# Editing a minibinder against a gamma-butyrobetaine hydroxylase-like domain

The target is a Nitrospirota protein containing a gamma-butyrobetaine hydroxylase-like N-terminal domain. Its site consists of an exposed beta-strand edge, a largely hydrophobic surface beside it, and the surrounding loops.

Target sequence: MKPVPKEVMPHGGNSVRILWQDEHESIYTNVYLRESCQCAECIHEWTGEKLIPPGKISPDVRPISVTSVGNYAVSIHFSDGHQTGVYSFDLLRKICPCSLCQAA

Starting 64-residue minibinder: RRRRVREIIVFFYDENGNYYYIVFVIEEEEDDDDDEYMYPYYRGYAPNEAAARAEVERILAALQ

Predicted starting complex, target first:
């Protein structure tokens, strides 16, 4: 079953909550989302290596705009000026930090 | 003429800290390829989450 969000919302001032159509709930810190960006500025296209060290991202980073990309992803713009982040729903579900998703 | 319709509701604080909502409407047809309509986009500001949710509910009801 393809993962599809029902709601995406801010959570606790430093996080984003996604409620999924299957009723699963994911909570991602803003920093974690920013660190998980897969765009060409963040991930080497051929090797998959992260190009931005985790410590370089401001702990105050947060989403400031969210838009749709097709029926499969969202684009998230961050307060640090990073605007190339596209997060597929498959990616978001895969990186959900909860123990159930990480054990799979 | 019924399509499989899903709504994705997004809330966020914008750059200035204003609470914002967007309703993305996804229409999917079982057939081919072109199916990624993420519109219409209903959006606006609200003073808080409860007010934003109330407006979203009104929008969703109007889409029925």
């Amino acid at each position: 079953m393809k993962p599809v969000p029902k709601e995406v919302m801010p959570h606790g001032g430093n996080s984003v909550r996604i409620l999924w159509q299957d009723e699963h709930e994911s909570i991602y810190t803003n920093v974690y989302l920013r660190e998980s960006c897969q765009c060409a500025e963040c991930i080497h296209e051929w090797t998959g290596e992260k190009l931005i060290p985790p410590g370089k991202i401001s702990p105050d980073v947060r989403p400031i705009s969210v838009t749709s990309v097709g029926n499969y992803a969202v684009s998230i713009h961050f307060s640090d000026g990073h605007q190339t982040g596209v997060y597929s729903f498959d990616l978001l579900r895969k990186i959900c930090p909860c123990s159930l998703c990480q054990a799979a | 003429r019924r399509r499989r319709v899903r709504e994705i509701i997004v809330f966020f604080y914008d750059e200035n800290g204003n609470y914002y909502y967007i309703v993305f409407v996804i229409e999917e047809e079982e057939d081919d390829d072109d199916d990624e309509y993420m519109y219409p986009y209903y959006r606006g500001y609200a003073p808080n989450e409860a007010a934003a949710r109330a407006e979203v509910e009104r929008i969703l009801a109007a889409l029925q």

The binder's first strand pairs with that edge, with backbone hydrogen bonds joining binder I9 and F11 to the target stretch from K6 to V8. Each variant is built from the current lead, initially the starting design, and compared with it. All structures and binding changes here are computational predictions, not measurements.

## I8M+Y19F+I26V

In silico, I8M+Y19F+I26V should leave affinity for the target about the same. On the binder's first strand, M8 keeps the contacts with target P5 and F89 and also reaches S68 and V74. On the second, F19 still meets target P10 and V26 still meets target N71. These conservative swaps appear to preserve the existing packing, and none is carried forward.

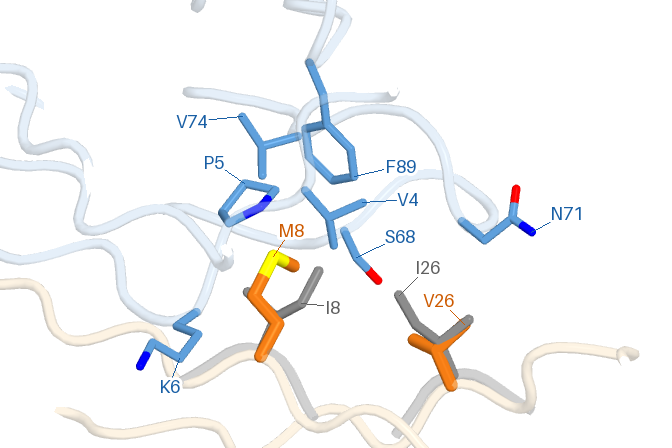
Binder I8M and I26V near target P5, S68, N71, V74 and F89, with old side chains gray, new ones orange and target residues blue. Only one of the repeated predictions is pictured each time, with dashes for its possible hydrogen bonds; the text counts only contacts that most of the models share.

## I9Y+V10W+F11Y+E49I

The I9Y+V10W+F11Y+E49I variant is predicted to bind the target worse. Strand pairing survives, but binder Y9 loses the isoleucine's contact with target E7. Binder W10 adds target V74, Y11 picks up target E7, and helix residue I49 settles against target M9. Further contacts form with target N71 and Y72, so the contacts do not readily explain the decline. The edits are dropped.

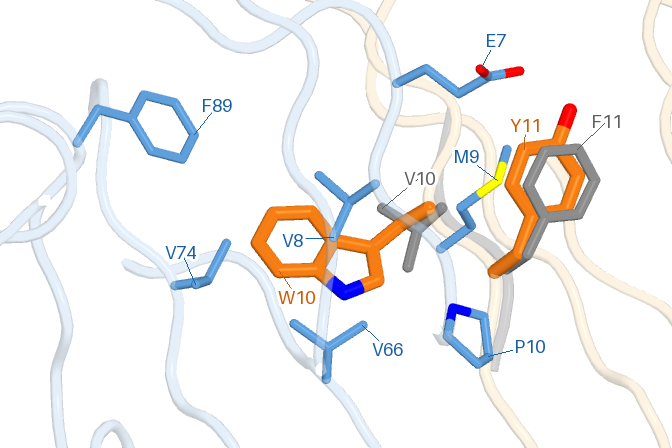
Binder V10W and F11Y beside target E7, V8, M9, V66 and V74.

## V10I+Y13E+M38R

V10I+Y13E+M38R weakens predicted binding. Binder I10 touches target V8 and V66 as valine does. E13 keeps the backbone hydrogen bond to target R62 but gives up the ring packing on target P10, and third-strand R38 leaves target S68. Binder E15 also loses its bond to target R62, and F24 its contact with target T67. Replacing packing side chains with charged ones plausibly accounts for the loss, and the current lead stays.

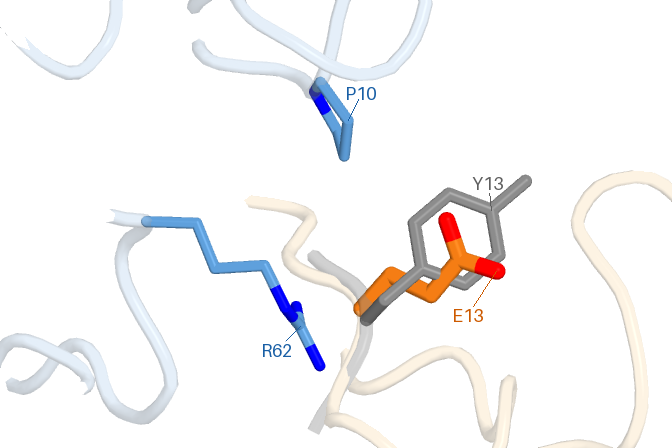
Binder Y13E with target P10 and R62.

## F11Y+F12I+Y13F

In silico, F11Y+F12I+Y13F should lower affinity sharply. In the current lead, binder F11 lies against target M9, F12 covers target I64, S65 and V66, and Y13 rests on target P10. The variant cannot be placed reliably, so its contacts are unknown. This aromatic stretch seems sensitive even to modest changes, though no single edit can be blamed. None is kept.

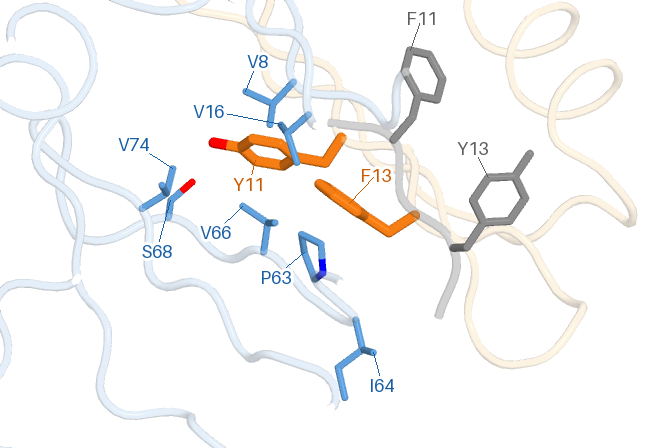
Binder F11Y and Y13F, drawn with target V8, V16, P63, I64 and V66.

## V10Y+I22V+F24N

The V10Y+I22V+F24N variant is expected to bind about the same. Binder Y10 retains target V8 and V66, extends to T67 and V74, and hydrogen-bonds to S68. Binder N24 also bonds to target S68 but loses T67, while V22 stays marginal to target V66. The bond from binder E15 to target R62 disappears. Gains and losses may cancel, and the current lead is unchanged.

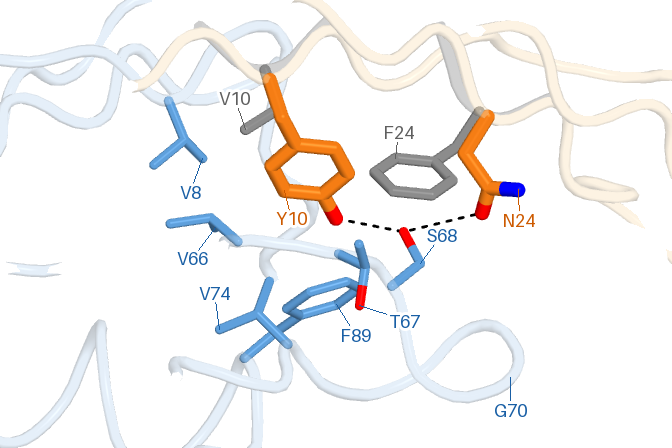
Binder V10Y and F24N near target V8, V66, T67, S68 and V74.

## I8W+D14Y+F24L

I8W+D14Y+F24L weakens modelled binding. Binder position 8 loses its snug fit against target P5 and F89, position 14 its backbone bond to target R62, and position 24 its packing on target T67 and S68. The whole binder shifts, and its I9 no longer pairs with target K6 and V8. Tryptophan may be too bulky to keep the strand seated, although the other edits could contribute. The variant is set aside.

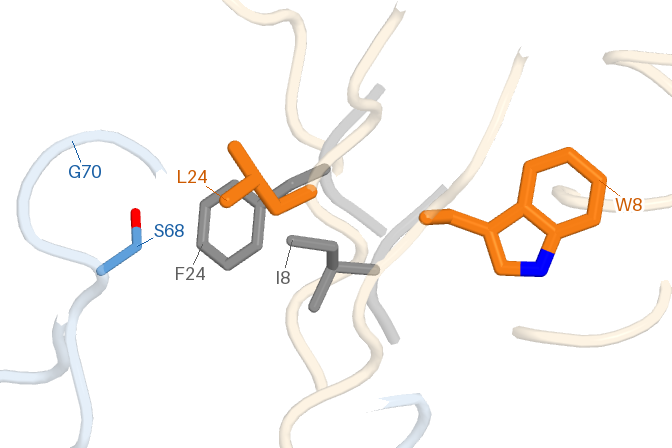
Binder I8W and F24L with target S68 and G70, the old binder superimposed on the new pose.

## F12V+E28D+R53L

In silico, F12V+E28D+R53L should lower affinity greatly, and no dependable bound structure emerges. The edits remove the binder ring that covers target I64 to V66 and the helix arginine that forms a salt bridge with target E7. Binder E28 only grazes target N71, so F12V and R53L are the likelier causes. The current lead stands.

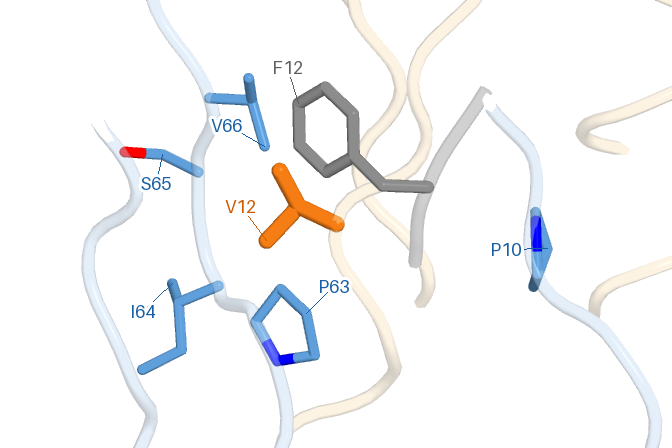
Binder F12V with target P10, I64, S65 and V66.

## F24L+E28Y+D35N

For the F24L+E28Y+D35N variant, computed binding is about the same. Binder L24 keeps target S68 and lets go of T67, while Y28 and loop residue N35 make no lasting contact. The edits are not retained, but the tolerance of leucine here suggests that F24L alone does not account for the earlier shift in pose.

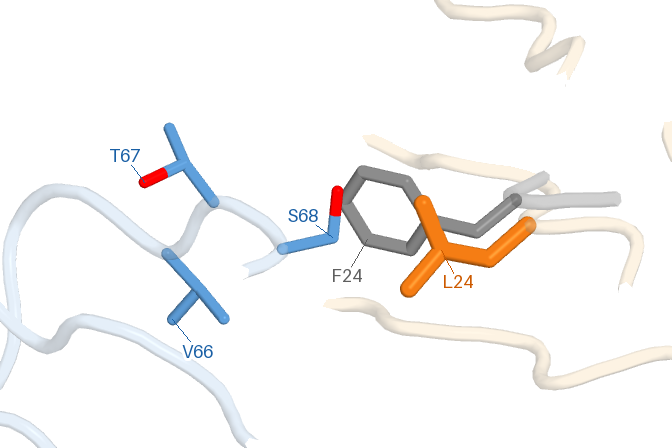
Binder F24L beside target V66, T67 and S68.

## F12L+Y19L+E28D

F12L+Y19L+E28D has essentially no effect on predicted binding. Binder L12 covers target I64, S65 and V66 as phenylalanine does. L19 loses target P10, and D28 loses a glancing contact with target N71. Position 12 apparently does not need a ring. Isoleucine and valine, which branch closer to the backbone, may fit less well, though both are tried only alongside other edits. The current lead stays.

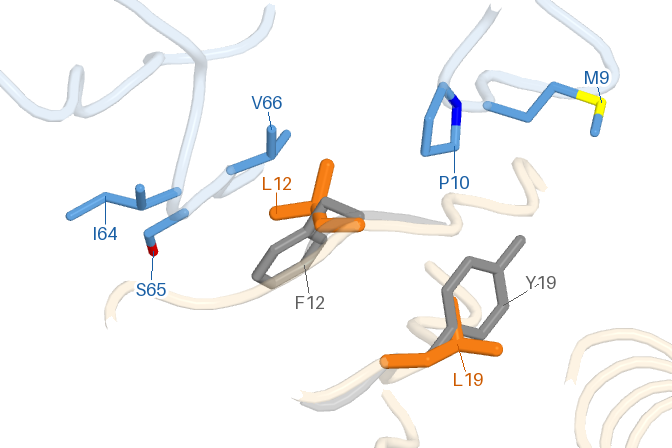
Binder F12L and Y19L near target P10, I64, S65 and V66.

## Y13Q+E15K+R53Y

In silico, Y13Q+E15K+R53Y should lower affinity by a large margin. Binder Q13 keeps its backbone bond to target R62 but loses P10. K15 gives up target I64 and the bond to R62, now merely brushing that like-charged residue. Y53 trades the salt bridge with target E7 for packing on M9. Any of these losses could outweigh a new contact between binder M38 and target N71, and the edits are dropped.

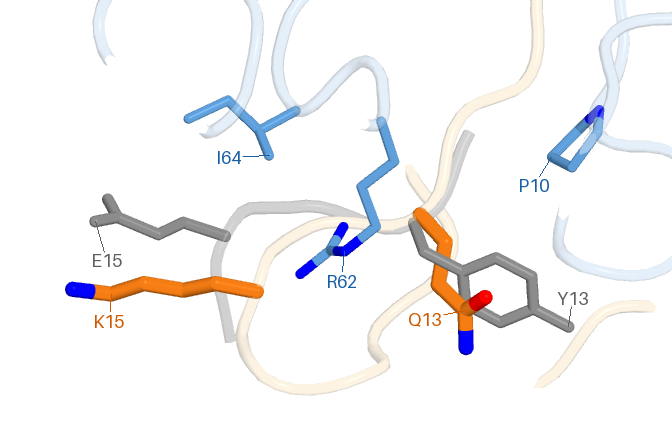
Binder Y13Q and E15K with target P10, R62 and I64.

## V5K+I26L+E28Q

The V5K+I26L+E28Q variant is predicted to bind about as well as the current lead. Binder L26 takes over the contact with target N71, and neither K5 nor Q28 engages the target steadily. The interface hardly changes, and the variant is not adopted.

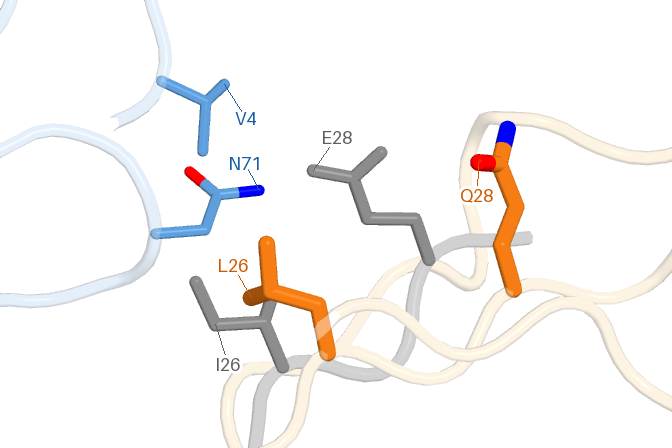
Binder I26L and E28Q near target V4 and N71.

## E15A+E36A+V56I

E15A+E36A+V56I improves predicted binding. Binder A15 keeps target I64 while losing the bond to R62. On the third strand, where E36 only skims target G70 and N71, A36 makes a backbone hydrogen bond to N71 and sits against Y72. Helix residue I56 stays off the interface.

Elsewhere, binder I26 gains target Y72, binder R4 meets target M1, and binder E7 forms a backbone bond with target Q21. A small, uncharged residue at position 36 may let the target loop approach more closely, although that edit is not isolated. This variant becomes the current lead.

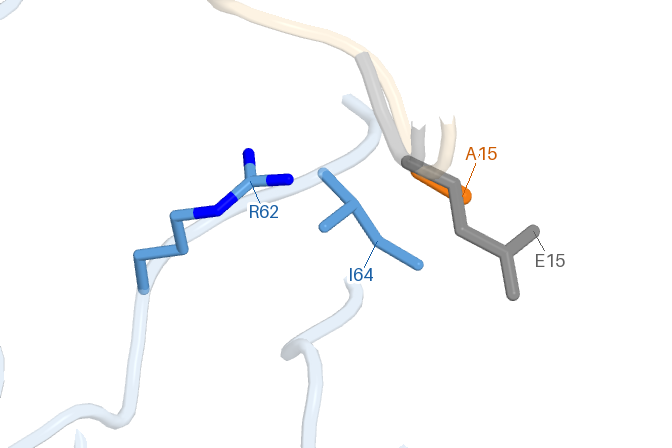
Binder E15A beside target R62 and I64.

## D33P+Y37E+M38L

In silico, D33P+Y37E+M38L should raise affinity. Binder P33 preserves the loop's backbone bond to target Y72, and position 37 remains at the fringe of target N71. L38 keeps the packing on target S68, N71 and F89, without the backbone bond to N71. Binder E28 gains packing on target Y72, while R4 leaves target M1. Contacts alone do not clearly explain the gain, but proline may stiffen the loop in a useful shape. All three edits are carried forward.

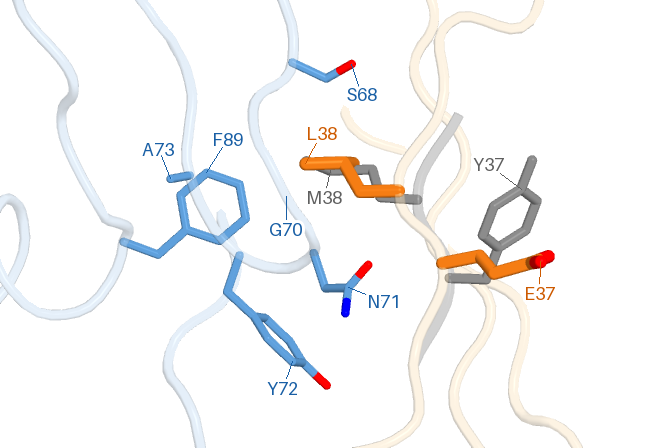
Binder Y37E and M38L with target S68, N71, Y72 and F89.

## D14G+I26Y+E28R

The D14G+I26Y+E28R variant is expected to bind far worse, and its position on the target is uncertain. In the current lead, binder D14 makes a backbone bond to target R62, I26 touches target V4 and Y72, and E28 both hydrogen-bonds to and lies against that tyrosine. Glycine could loosen the first strand, or the larger side chains could disturb the fit around target Y72. The edits are discarded.

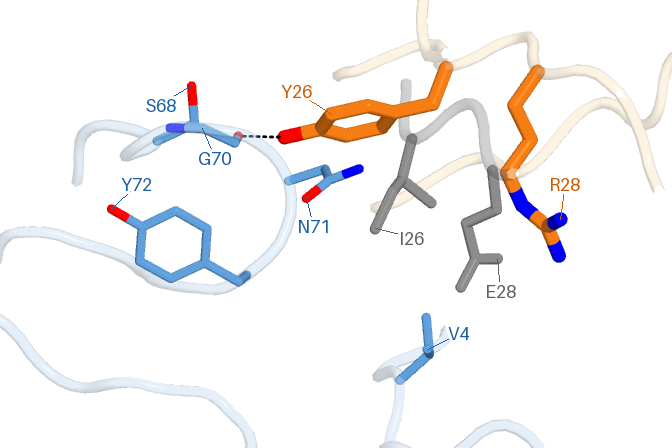
Binder I26Y and E28R, drawn with target V4, N71 and Y72.

## R1G+E7P+I26L+Y42A

R1G+E7P+I26L+Y42A improves modelled binding. Binder L26 meets target V4 and Y72 just as isoleucine does. P7 loses the backbone bond to target Q21 and only grazes P5, K6 and Q21. Binder positions 1 and 42 have no stable target contact before or after. The contacts leave the gain unexplained, and the variant becomes the current lead with all four edits.

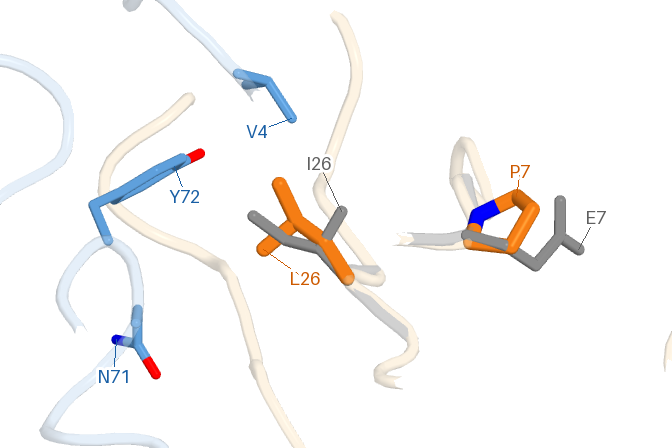
Binder E7P and I26L with target V4, N71 and Y72.

## V5R+D32N+P47R

In silico, V5R+D32N+P47R should not appreciably alter affinity. Binder position 5 on the first strand and loop positions 32 and 47 make no sustained target contact in either form, which probably explains why the added positive charge matters little. The current lead is retained.

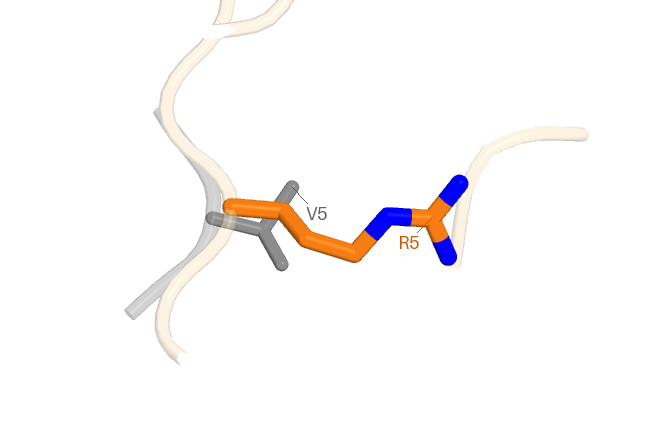
Binder V5R, with no target residue close enough to be drawn.

## The final design

The best design carries E15A+E36A+V56I, D33P+Y37E+M38L and R1G+E7P+I26L+Y42A. It is predicted to bind far better than the starting design, with a confidently modelled interface.

Final sequence: GRRRVRPIIVFFYDANGNYYYIVFVLEEEEDDPDDAELYPYARGYAPNEAAARAEIERILAALQ

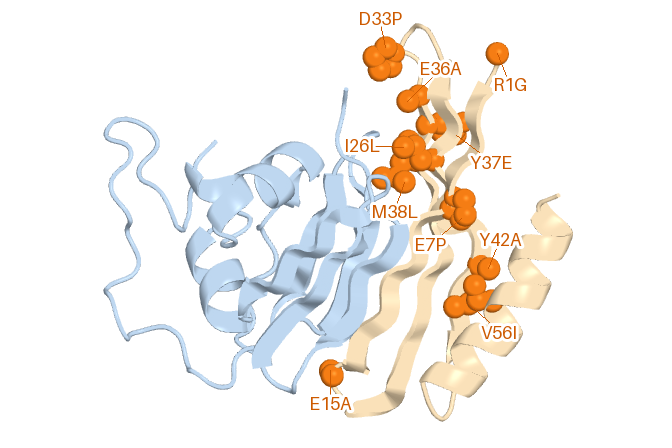
The final complex, with the target pale blue, the binder pale orange and side chains that differ from the start as orange spheres.

## What the target wants from a binder

The predictions favor a strand that pairs with target K6 and V8 through binder I9 and F11, supported by hydrophobic side chains. These are isoleucine or methionine at binder position 8 against target P5 and F89, valine at 10 against target V8 and V66, phenylalanine or leucine at 12 over target I64 to V66, and tyrosine at 13 on target P10. Tyrosine at 10 is tolerated in one combination. Binder F24 covers target V66 to S68, and R53 supplies a salt bridge to target E7.

They also favor a close fit around target N71 and Y72, provided by aliphatic binder L26 and L38, small A36, loop residue P33 and hydrogen-bonding E28.

Because edits come in groups, the cautions are inferences. Predicted binding falls in variants that put tryptophan at binder position 8 or 10, a beta-branched residue at 12, tyrosine at 26 or arginine at 28 or 38, and in every variant that replaces binder Y13, D14 or R53.